An asparagine in a loop is the signature residue of this site. The target was a bromodomain from an amniote protein, and in this family that asparagine typically helps a pocket recognize acetylated lysine.

Target sequence: MELQLTPFTVLLRSVLDQLQEKDSARIFAQPVNLKEVPDYLDHIKHPMDFSTMRKRLDAQGYKNLSEFEEDFNLIIDNCMKYNAKDTIFYRAAVRLRDQGGVNQVLEVLKKKVQH

Starting nanobody (VHH): QVQLVESGGGSVQAGGSLRLSCAASGNTKSIFLTGWFRQAPGKEREGVAALLNAGDDAYYADSVKGRFTVSLDNAKNTVYLQMNSLKPEDTALYYCAAVLSLGYNQRIFDDNYSYWGQGTQVTVSA

A model of the two together, with the target as the first chain:
């Protein structure tokens, strides 16, 4: 039995689904594996990934859009900080950032819902 | 295990076009990244283009950007390299290569791809 969701949480779930759809290769789907990358936390103070955002969302842990956007930006910024510019993960983060942010996805969703 | 076979090479005049094919067989659903490399005689092998097989993300060397396009046909398990506006400097043996997983800080055109084809020759005449 799932918890009943507020309209705000339902909206954020739709935003998250659309943002994650842009990560087609699922590069950002799960936390960085610290066993594979043992120095990661030396560089990245606040790890973030889509599965962690989804857990927080399902627990209704986002008070507003700004907190949600902050976590999404962490996914991008952490990747661009840890990985050098000529690497695949860095460029995937750039593409994800450039394809749209939270507000851009939100505007698309508002148009789809208007009728 | 993955096997890669290139085809579509040949001779063409400068300004012409060719389409190379990289047909994959075996465990093709596990391919994460497909890269195209080239090597002219007496030169180091260099990266040309790469494609994340699960997505639309494509990467190009500066020397070919705007002229070459990489794409995937999932139904045929085949990655294509469309080469337009060819120059004599594009003359090389072209290889495709595949990787099943990525490491952090892995460069797009490192030569540590796990699987390699045998190559197809492209010759561009002035």
């Amino acid at each position: 039995m799932e918890l009943q969701l507020t309209p705000f949480t339902v909206l954020l779930r739709s935003v998250l689904d659309q943002l994650q759809e842009k990560d087609s290769a699922r590069i950002f789907a799960q936390p960085v594996n610290l066993k594979e990358v043992p120095d990661y936390l030396d560089h990245i103070k606040h790890p973030m990934d889509f599965s962690t955002m989804r857990k927080r969302l399902d627990a209704q842990g986002y008070k507003n859009l700004s907190e949600f956007e902050e976590d999404f930006n962490l996914i991008i910024d952490n990747c661009m900080k840890y990985n050098a510019k000529d690497t695949i993960f860095y460029r995937a983060a750039v593409r994800l950032r450039d394809q749209g942010g939270v507000n851009q996805v939100l505007e698309v969703l508002k148009k789809k819902v208007q009728h | 295990q993955v096997q890669l076979v290139e085809s579509g090479g040949g001779s063409v005049q400068a300004g012409g076009s060719l389409r190379l094919s990289c047909a994959a067989s075996g465990n093709t659903k596990s391919i994460f990244l497909t890269g195209w490399f080239r090597q002219a005689p007496g030169k180091e092998r260099e990266g040309v283009a790469a494609l994340l097989n699960a997505g639309d993300d494509a990467y190009y060397a500066d020397s070919v950007k705007g002229r070459f396009t990489v794409s995937l046909d999932n139904a045929k398990n085949t990655v294509y390299l469309q080469m337009n506006s060819l120059k004599p400097e594009d003359t090389a043996l072209y290889y495709c290569a595949a990787v099943l997983s990525l490491g952090y800080n892995q460069r797009i055109f490192d030569d540590n791809y796990s699987y390699w084809g045998q190559g197809t020759q492209v010759t561009v005449s002035a």

Both structures and binding outcomes come from computer models of the complex, so they are predictions and not measurements. Residues are numbered sequentially along each chain, without an antibody numbering scheme.

The asparagine is the target's Asn83. In the starting model, the binder's CDR3 loop lay against it and against the target's Val32, Val37, Tyr82, Ile88 and Phe89. CDR2 reached the target's Ala25, Arg91 and Arg95. Each mutant was built from the current lead, initially the starting nanobody, and compared with it.

## Mutant 1: Y104E and N105T

These two CDR3 swaps were predicted to destabilize the complex. The binder's Tyr104 had filled a pocket lined by the target's Val32, Val37, Tyr82 and Phe89. Beside it, the binder's Asn105 had hydrogen-bonded to the backbone of the target's Tyr82 and Ala84, and through its own backbone to Asn83.

The mutant could not be placed reliably, so its contacts were unknown. Burying glutamate among nonpolar groups is costly, and threonine lacks the amide of asparagine. Either could have contributed, and neither was kept.

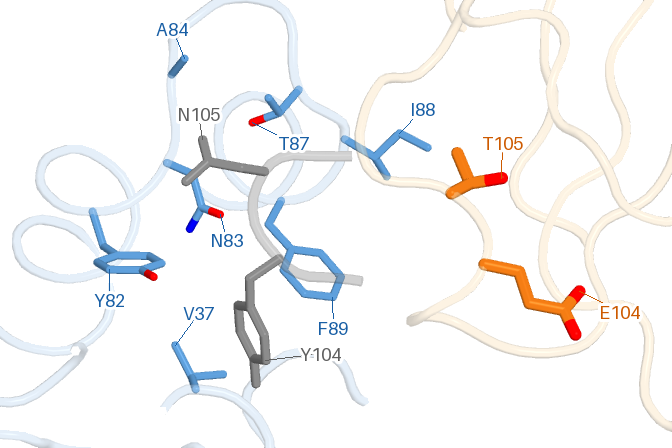
Y104E and N105T laid onto the earlier pose near the target's Tyr82, Asn83 and Phe89, with old side chains gray, new ones orange and target residues blue. Each close-up shows one of several predicted models, with close polar atoms joined by dashes; the discussion ignores those that don't recur across predictions.

## Mutant 2: D57A and Y59F

With D57A and Y59F in CDR2, predicted binding was essentially unchanged. The binder's Asp57 had formed a salt bridge with the target's Arg95, whereas alanine simply touched that residue. The binder's Phe59 rested against the target's Arg91 as the tyrosine had. Neither the salt bridge nor the tyrosine hydroxyl seemed essential here, and the lead stood.

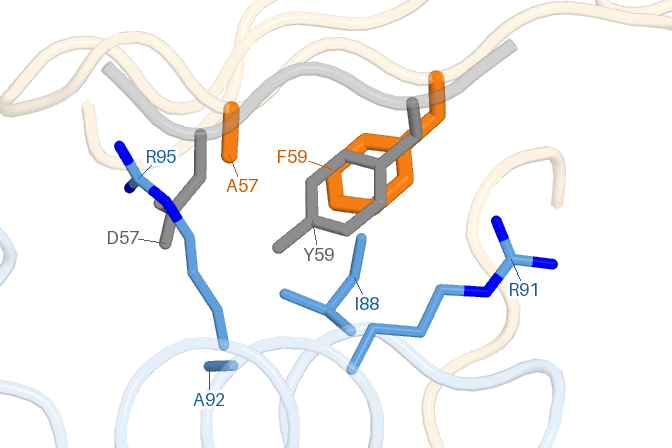
D57A and Y59F beside the target's Ile88, Arg91, Ala92 and Arg95.

## Mutant 3: D57H

By the model, the CDR2 swap D57H left the nanobody about as likely to bind. Histidine stayed against the target's Arg95 and replaced the salt bridge with a hydrogen bond. This single swap suggested that the position needed no negative charge, perhaps because water competes with charge pairs at a protein surface. The starting design remained the lead.

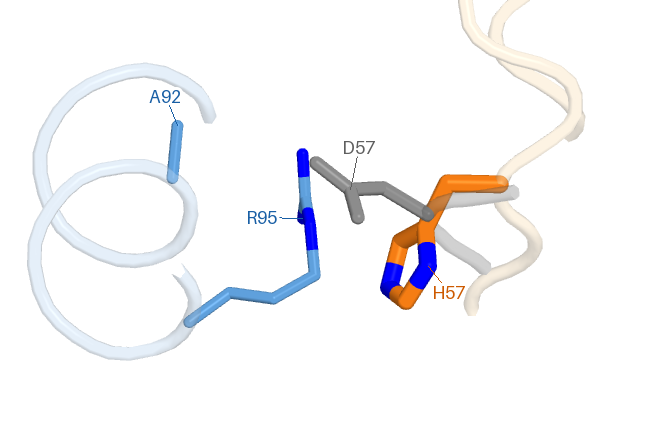
D57H with the target's Ala92 and Arg95.

## Mutant 4: F32V and G103A

Together, F32V in CDR1 and G103A in CDR3 were predicted to strengthen binding. The binder's Phe32 had only grazed the target's Ala25, and valine made no lasting contact. At binder position 103, glycine and alanine both just brushed the target's Phe89.

These contacts did not explain the gain. Alanine restricts a backbone more than glycine and may have steadied the loop, but the swaps were not tested separately. Both entered the new lead.

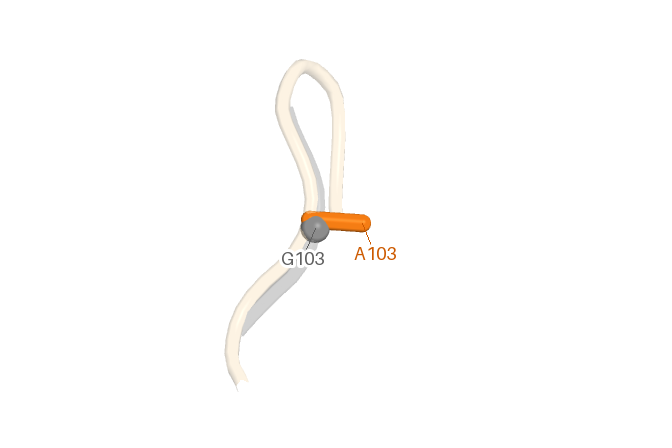
G103A, with no target residue close enough to be drawn.

## Mutant 5: A54R

The predicted effect of A54R in CDR2 was neutral. Arginine touched the target's Ala25, just as alanine had. That so long a side chain was accepted suggested open space at this edge of the interface. The swap was not carried forward.

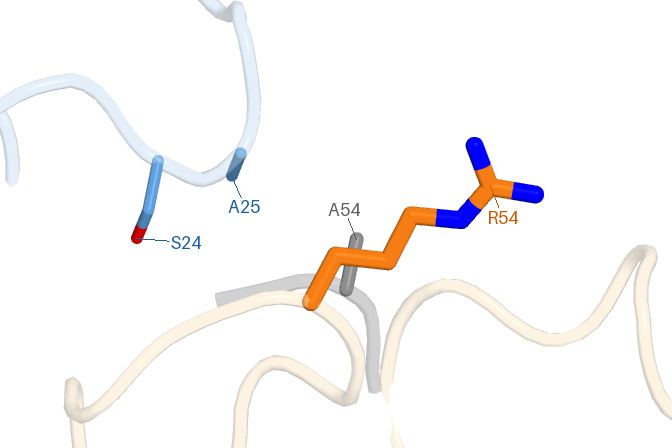
A54R next to the target's Ser24 and Ala25.

## Mutant 6: Y59N and N105D

Combining Y59N in CDR2 with N105D in CDR3 made the nanobody less likely to bind, by the model. In the current lead, the binder's Tyr59 lay against the target's Ile88 and Arg91 and hydrogen-bonded to Arg95. The binder's Asn105 held its bonds to the target's loop and also touched Thr87.

No dependable arrangement emerged for the mutant. Asparagine offers much less packing surface than an aromatic ring, and aspartate cannot donate side-chain hydrogen bonds to backbone carbonyls. Both were plausible causes, and both swaps were dropped.

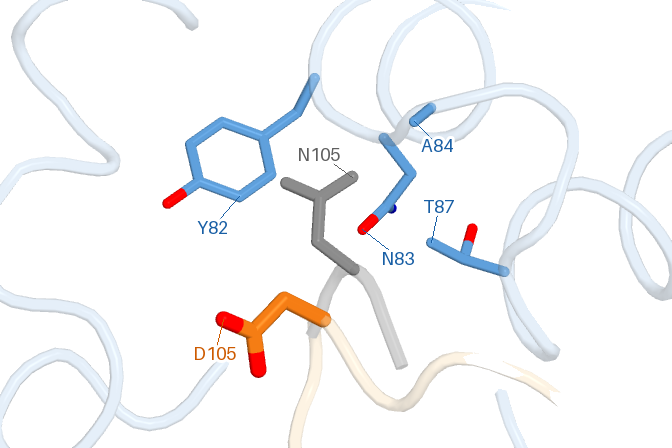
N105D with the target's Tyr82, Asn83, Ala84 and Thr87.

## Mutant 7: A54S and N105S

A54S in CDR2 and N105S in CDR3 left the predicted stability of the complex about the same. The binder's Ser54 touched the target's Ser24 as well as Ala25. Its Ser105 hydrogen-bonded to the target's Asn83 but lacked the bonds to the Tyr82 and Ala84 backbone.

Meanwhile, the binder's Tyr104 gained hydrogen bonds with the target's Glu36 and Asn83 and a contact with Tyr40, while the binder's Leu102 left the target's Ile88. The gains may have offset the losses, so Asn105 appeared replaceable in this setting. The lead did not change.

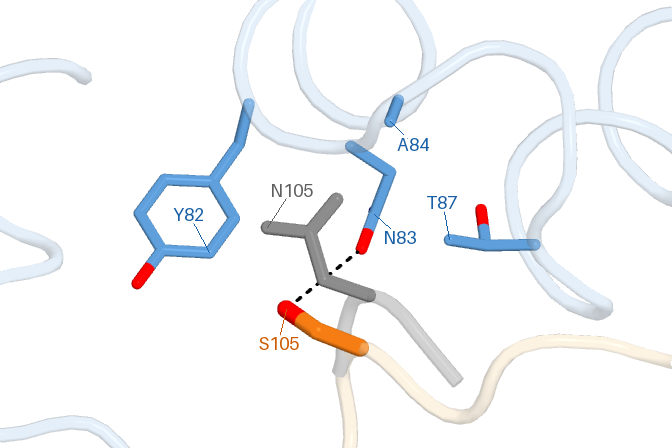
N105S beside the target's Tyr82, Asn83, Ala84 and Thr87.

## Mutant 8: A103V and Y104K

The CDR3 pair A103V and Y104K was predicted to weaken binding sharply. The binder's Ala103 had been at the margin of the target's Phe89, with Tyr104 in the pocket, but the model found no trustworthy position for the mutant.

Lysine would bring a positive charge into a largely nonpolar cavity, and acetylation removes exactly that charge. Branched valine might also have strained the loop. The lead was retained.

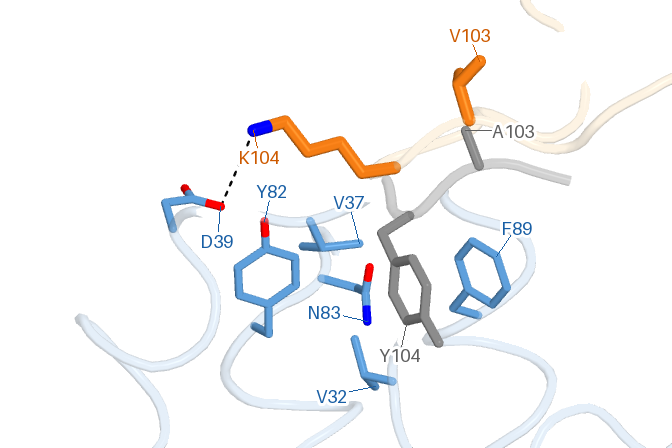
A103V and Y104K near the target's Val32, Val37, Tyr82, Asn83 and Phe89.

## Mutant 9: D57E and Y104P

For D57E in CDR2 with Y104P in CDR3, the predicted effect was negative. The binder's Glu57 preserved the salt bridge to the target's Arg95. Its Pro104 still touched the target's Val37, Tyr82 and Phe89 but no longer reached Val32. The binder's Ile108 also lost its backbone hydrogen bond with the target's Asp86.

Proline seemed the likelier cause, since it constrains the backbone and has no polar side-chain group to offer the pocket, though it was not tested alone. Neither swap was adopted.

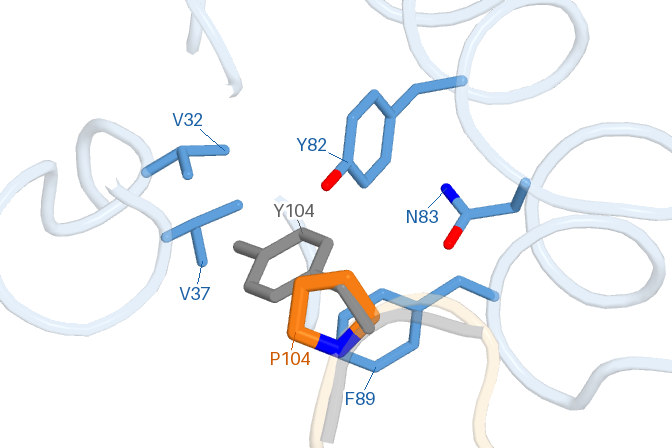
Y104P among the target's Val32, Val37, Tyr82, Asn83 and Phe89.

## Mutant 10: D57I

On its own, D57I in CDR2 was predicted to stabilize the complex. Isoleucine gave up the salt bridge but stayed against the target's Arg95. Elsewhere, the binder's Leu52 lost contact with the target's Ile88, and the binder's Arg107 no longer pressed against the target's Asp86.

Arginine has a nonpolar stem beneath its charged tip. Isoleucine may have covered that stem better than small alanine or the polar residues tried here, although the contacts alone did not establish this. The mutant became the current lead.

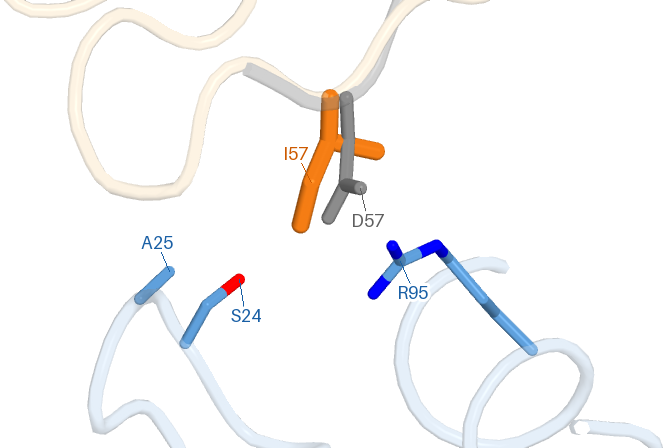
D57I with the target's Ser24, Ala25 and Arg95.

## Mutant 11: Q106L

Q106L in CDR3 was predicted neither to strengthen nor to weaken binding appreciably. Glutamine and leucine made the same backbone-to-backbone hydrogen bond with the target's Ile88. A main-chain bond can survive a change of side chain, which probably explained the tolerance. The lead kept its glutamine.

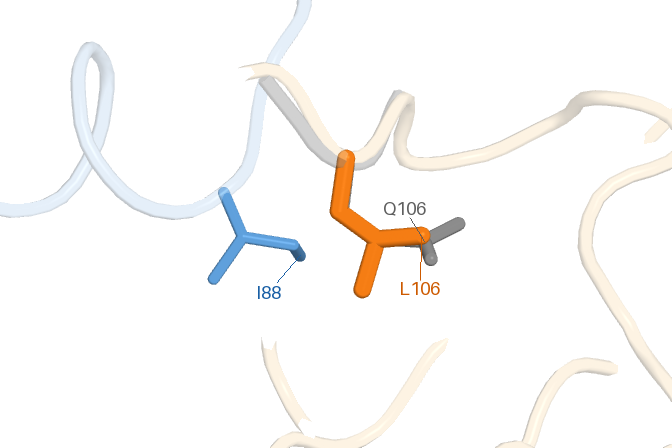
Q106L beside the target's Ile88.

## Mutant 12: G55S and L102V

The model gave G55S in CDR2 and L102V in CDR3 no clear net effect on binding. The binder's Gly55 had made a backbone hydrogen bond to the target's Ser24, whereas serine leaned against Ser24 and Ala25. The binder's Val102 kept leucine's contacts with the target's Ile88 and Phe89, suggesting that a smaller nonpolar group sufficed.

Nearby, the binder's Asp56 gained a salt bridge to the target's Arg95, and its Tyr59 bonded to the target's Ile88 backbone, while its Ala54 left the target's Ala25. The lead stayed as it was.

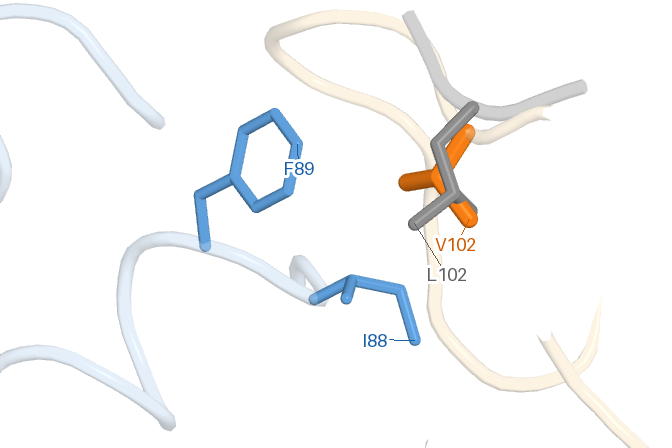
L102V with the target's Ile88 and Phe89.

## Mutant 13: A103Y and Y104Q

With A103Y and Y104Q in CDR3, the nanobody was far more likely to bind, by the model. The binder's Gln104 no longer reached the target's Val32, but it retained Val37, Tyr82 and Phe89 and added a hydrogen bond to Asn83. The binder's Tyr103 only skimmed the target's Phe89, and its Tyr59 gained a bond to the target's Ile88 backbone.

Glutamine carries a neutral amide, somewhat like acetylated lysine. It may have satisfied Asn83 without the charge of glutamate or lysine or the rigidity of proline. Still, the credit belonged to the pair, and both swaps passed into the new lead.

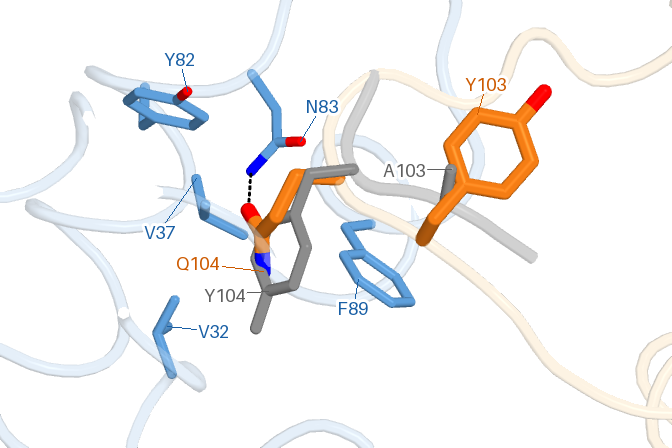
A103Y and Y104Q near the target's Val32, Val37, Tyr82, Asn83 and Phe89.

## Mutant 14: Q106I and R107I

Q106I and R107I in CDR3 were predicted to destabilize the complex severely. The binder's Gln106 had supplied the backbone bond to the target's Ile88, while its Arg107 lightly touched the target's Asp86, Thr87 and Ile88. The mutant's placement was too uncertain to show new contacts.

Leucine had been tolerated at 106, so nonpolar character there was an unlikely explanation. Adjacent beta-branched residues may have distorted the loop, or the positive charge near Asp86 may have mattered. The pair was discarded.

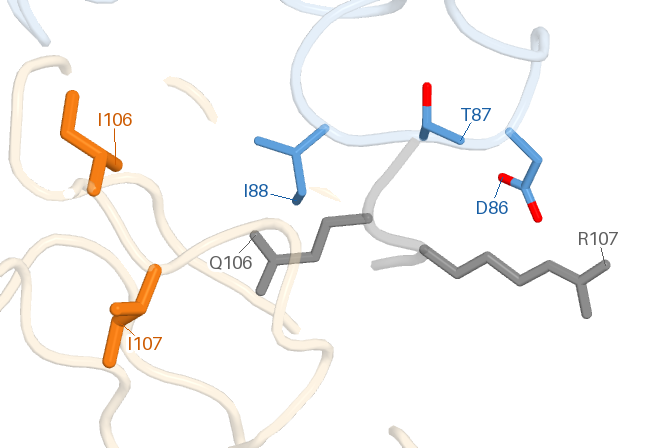
Q106I and R107I laid onto the earlier pose beside the target's Asp86, Thr87 and Ile88.

## Mutant 15: Y59R and L102T

The predicted effect of Y59R in CDR2 with L102T in CDR3 was strongly negative. The binder's Tyr59 had lain against the target's Ile88 and Arg91 and bonded to the Ile88 backbone. Arginine instead put a positive charge near Arg91. The binder's Thr102 abandoned the target's Ile88 and Phe89 for hydrogen bonds with Asn33 and Glu36.

The whole nanobody shifted. Its Val32 met the target's Ile27 and its Gln106 met the target's Phe89, which the binder's Gln104 no longer touched. Charge repulsion and lost nonpolar packing could each have driven the move, and the lead was unchanged.

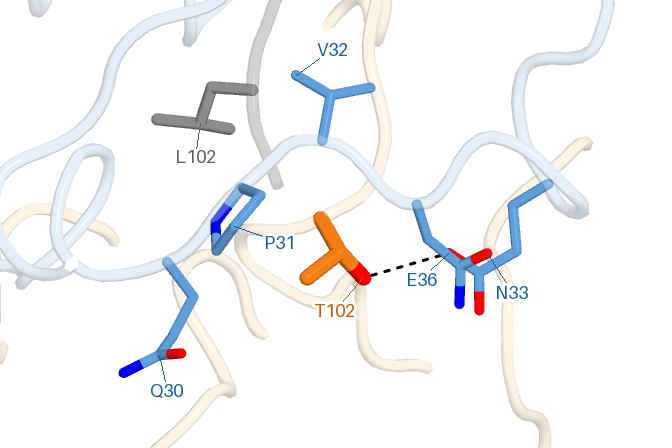
L102T near the target's Pro31, Val32, Asn33 and Glu36, with the old binder laid onto the new pose.

## What the target wants

The best design was mutant 13, carrying F32V, D57I, G103Y and Y104Q relative to the start. It was predicted to bind far more strongly than the starting nanobody, with a confidently modelled interface.

Final sequence: QVQLVESGGGSVQAGGSLRLSCAASGNTKSIVLTGWFRQAPGKEREGVAALLNAGDIAYYADSVKGRFTVSLDNAKNTVYLQMNSLKPEDTALYYCAAVLSLYQNQRIFDDNYSYWGQGTQVTVSA

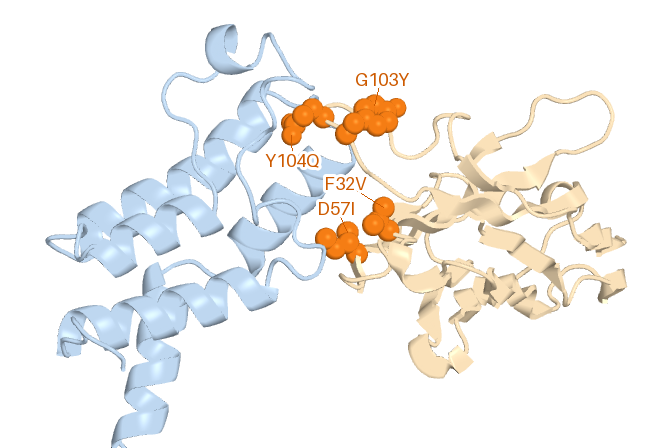
The whole final complex, with the target pale blue, the binder pale orange and side chains that differ from the start as orange spheres.

The predictions favored a CDR3 anchored at the target's Asn83. At binder position 104, they preferred a neutral side chain able to fit among the target's Val37, Tyr82 and Phe89 and hydrogen-bond to Asn83, with glutamine beside Tyr103 the best combination tried. Binder position 105 suited asparagine, which bonded to the target's loop backbone, or serine. Position 106 contributed through its main chain.

The target's Ile88 was a second anchor, surrounded by the binder's Leu33, Leu52, Tyr59, Leu102 and Ile108. The models favored leucine or valine at binder position 102 and an aromatic ring at 59. At 57, isoleucine against the target's Ala92 and Arg95 was preferred to a salt bridge, while 54 accepted varied side chains.

The features to avoid all came from double mutants, so each remains a suspect only: a charge or proline at binder position 104, threonine or aspartate at 105, asparagine or arginine at 59, threonine at 102, and paired isoleucines at 106 and 107.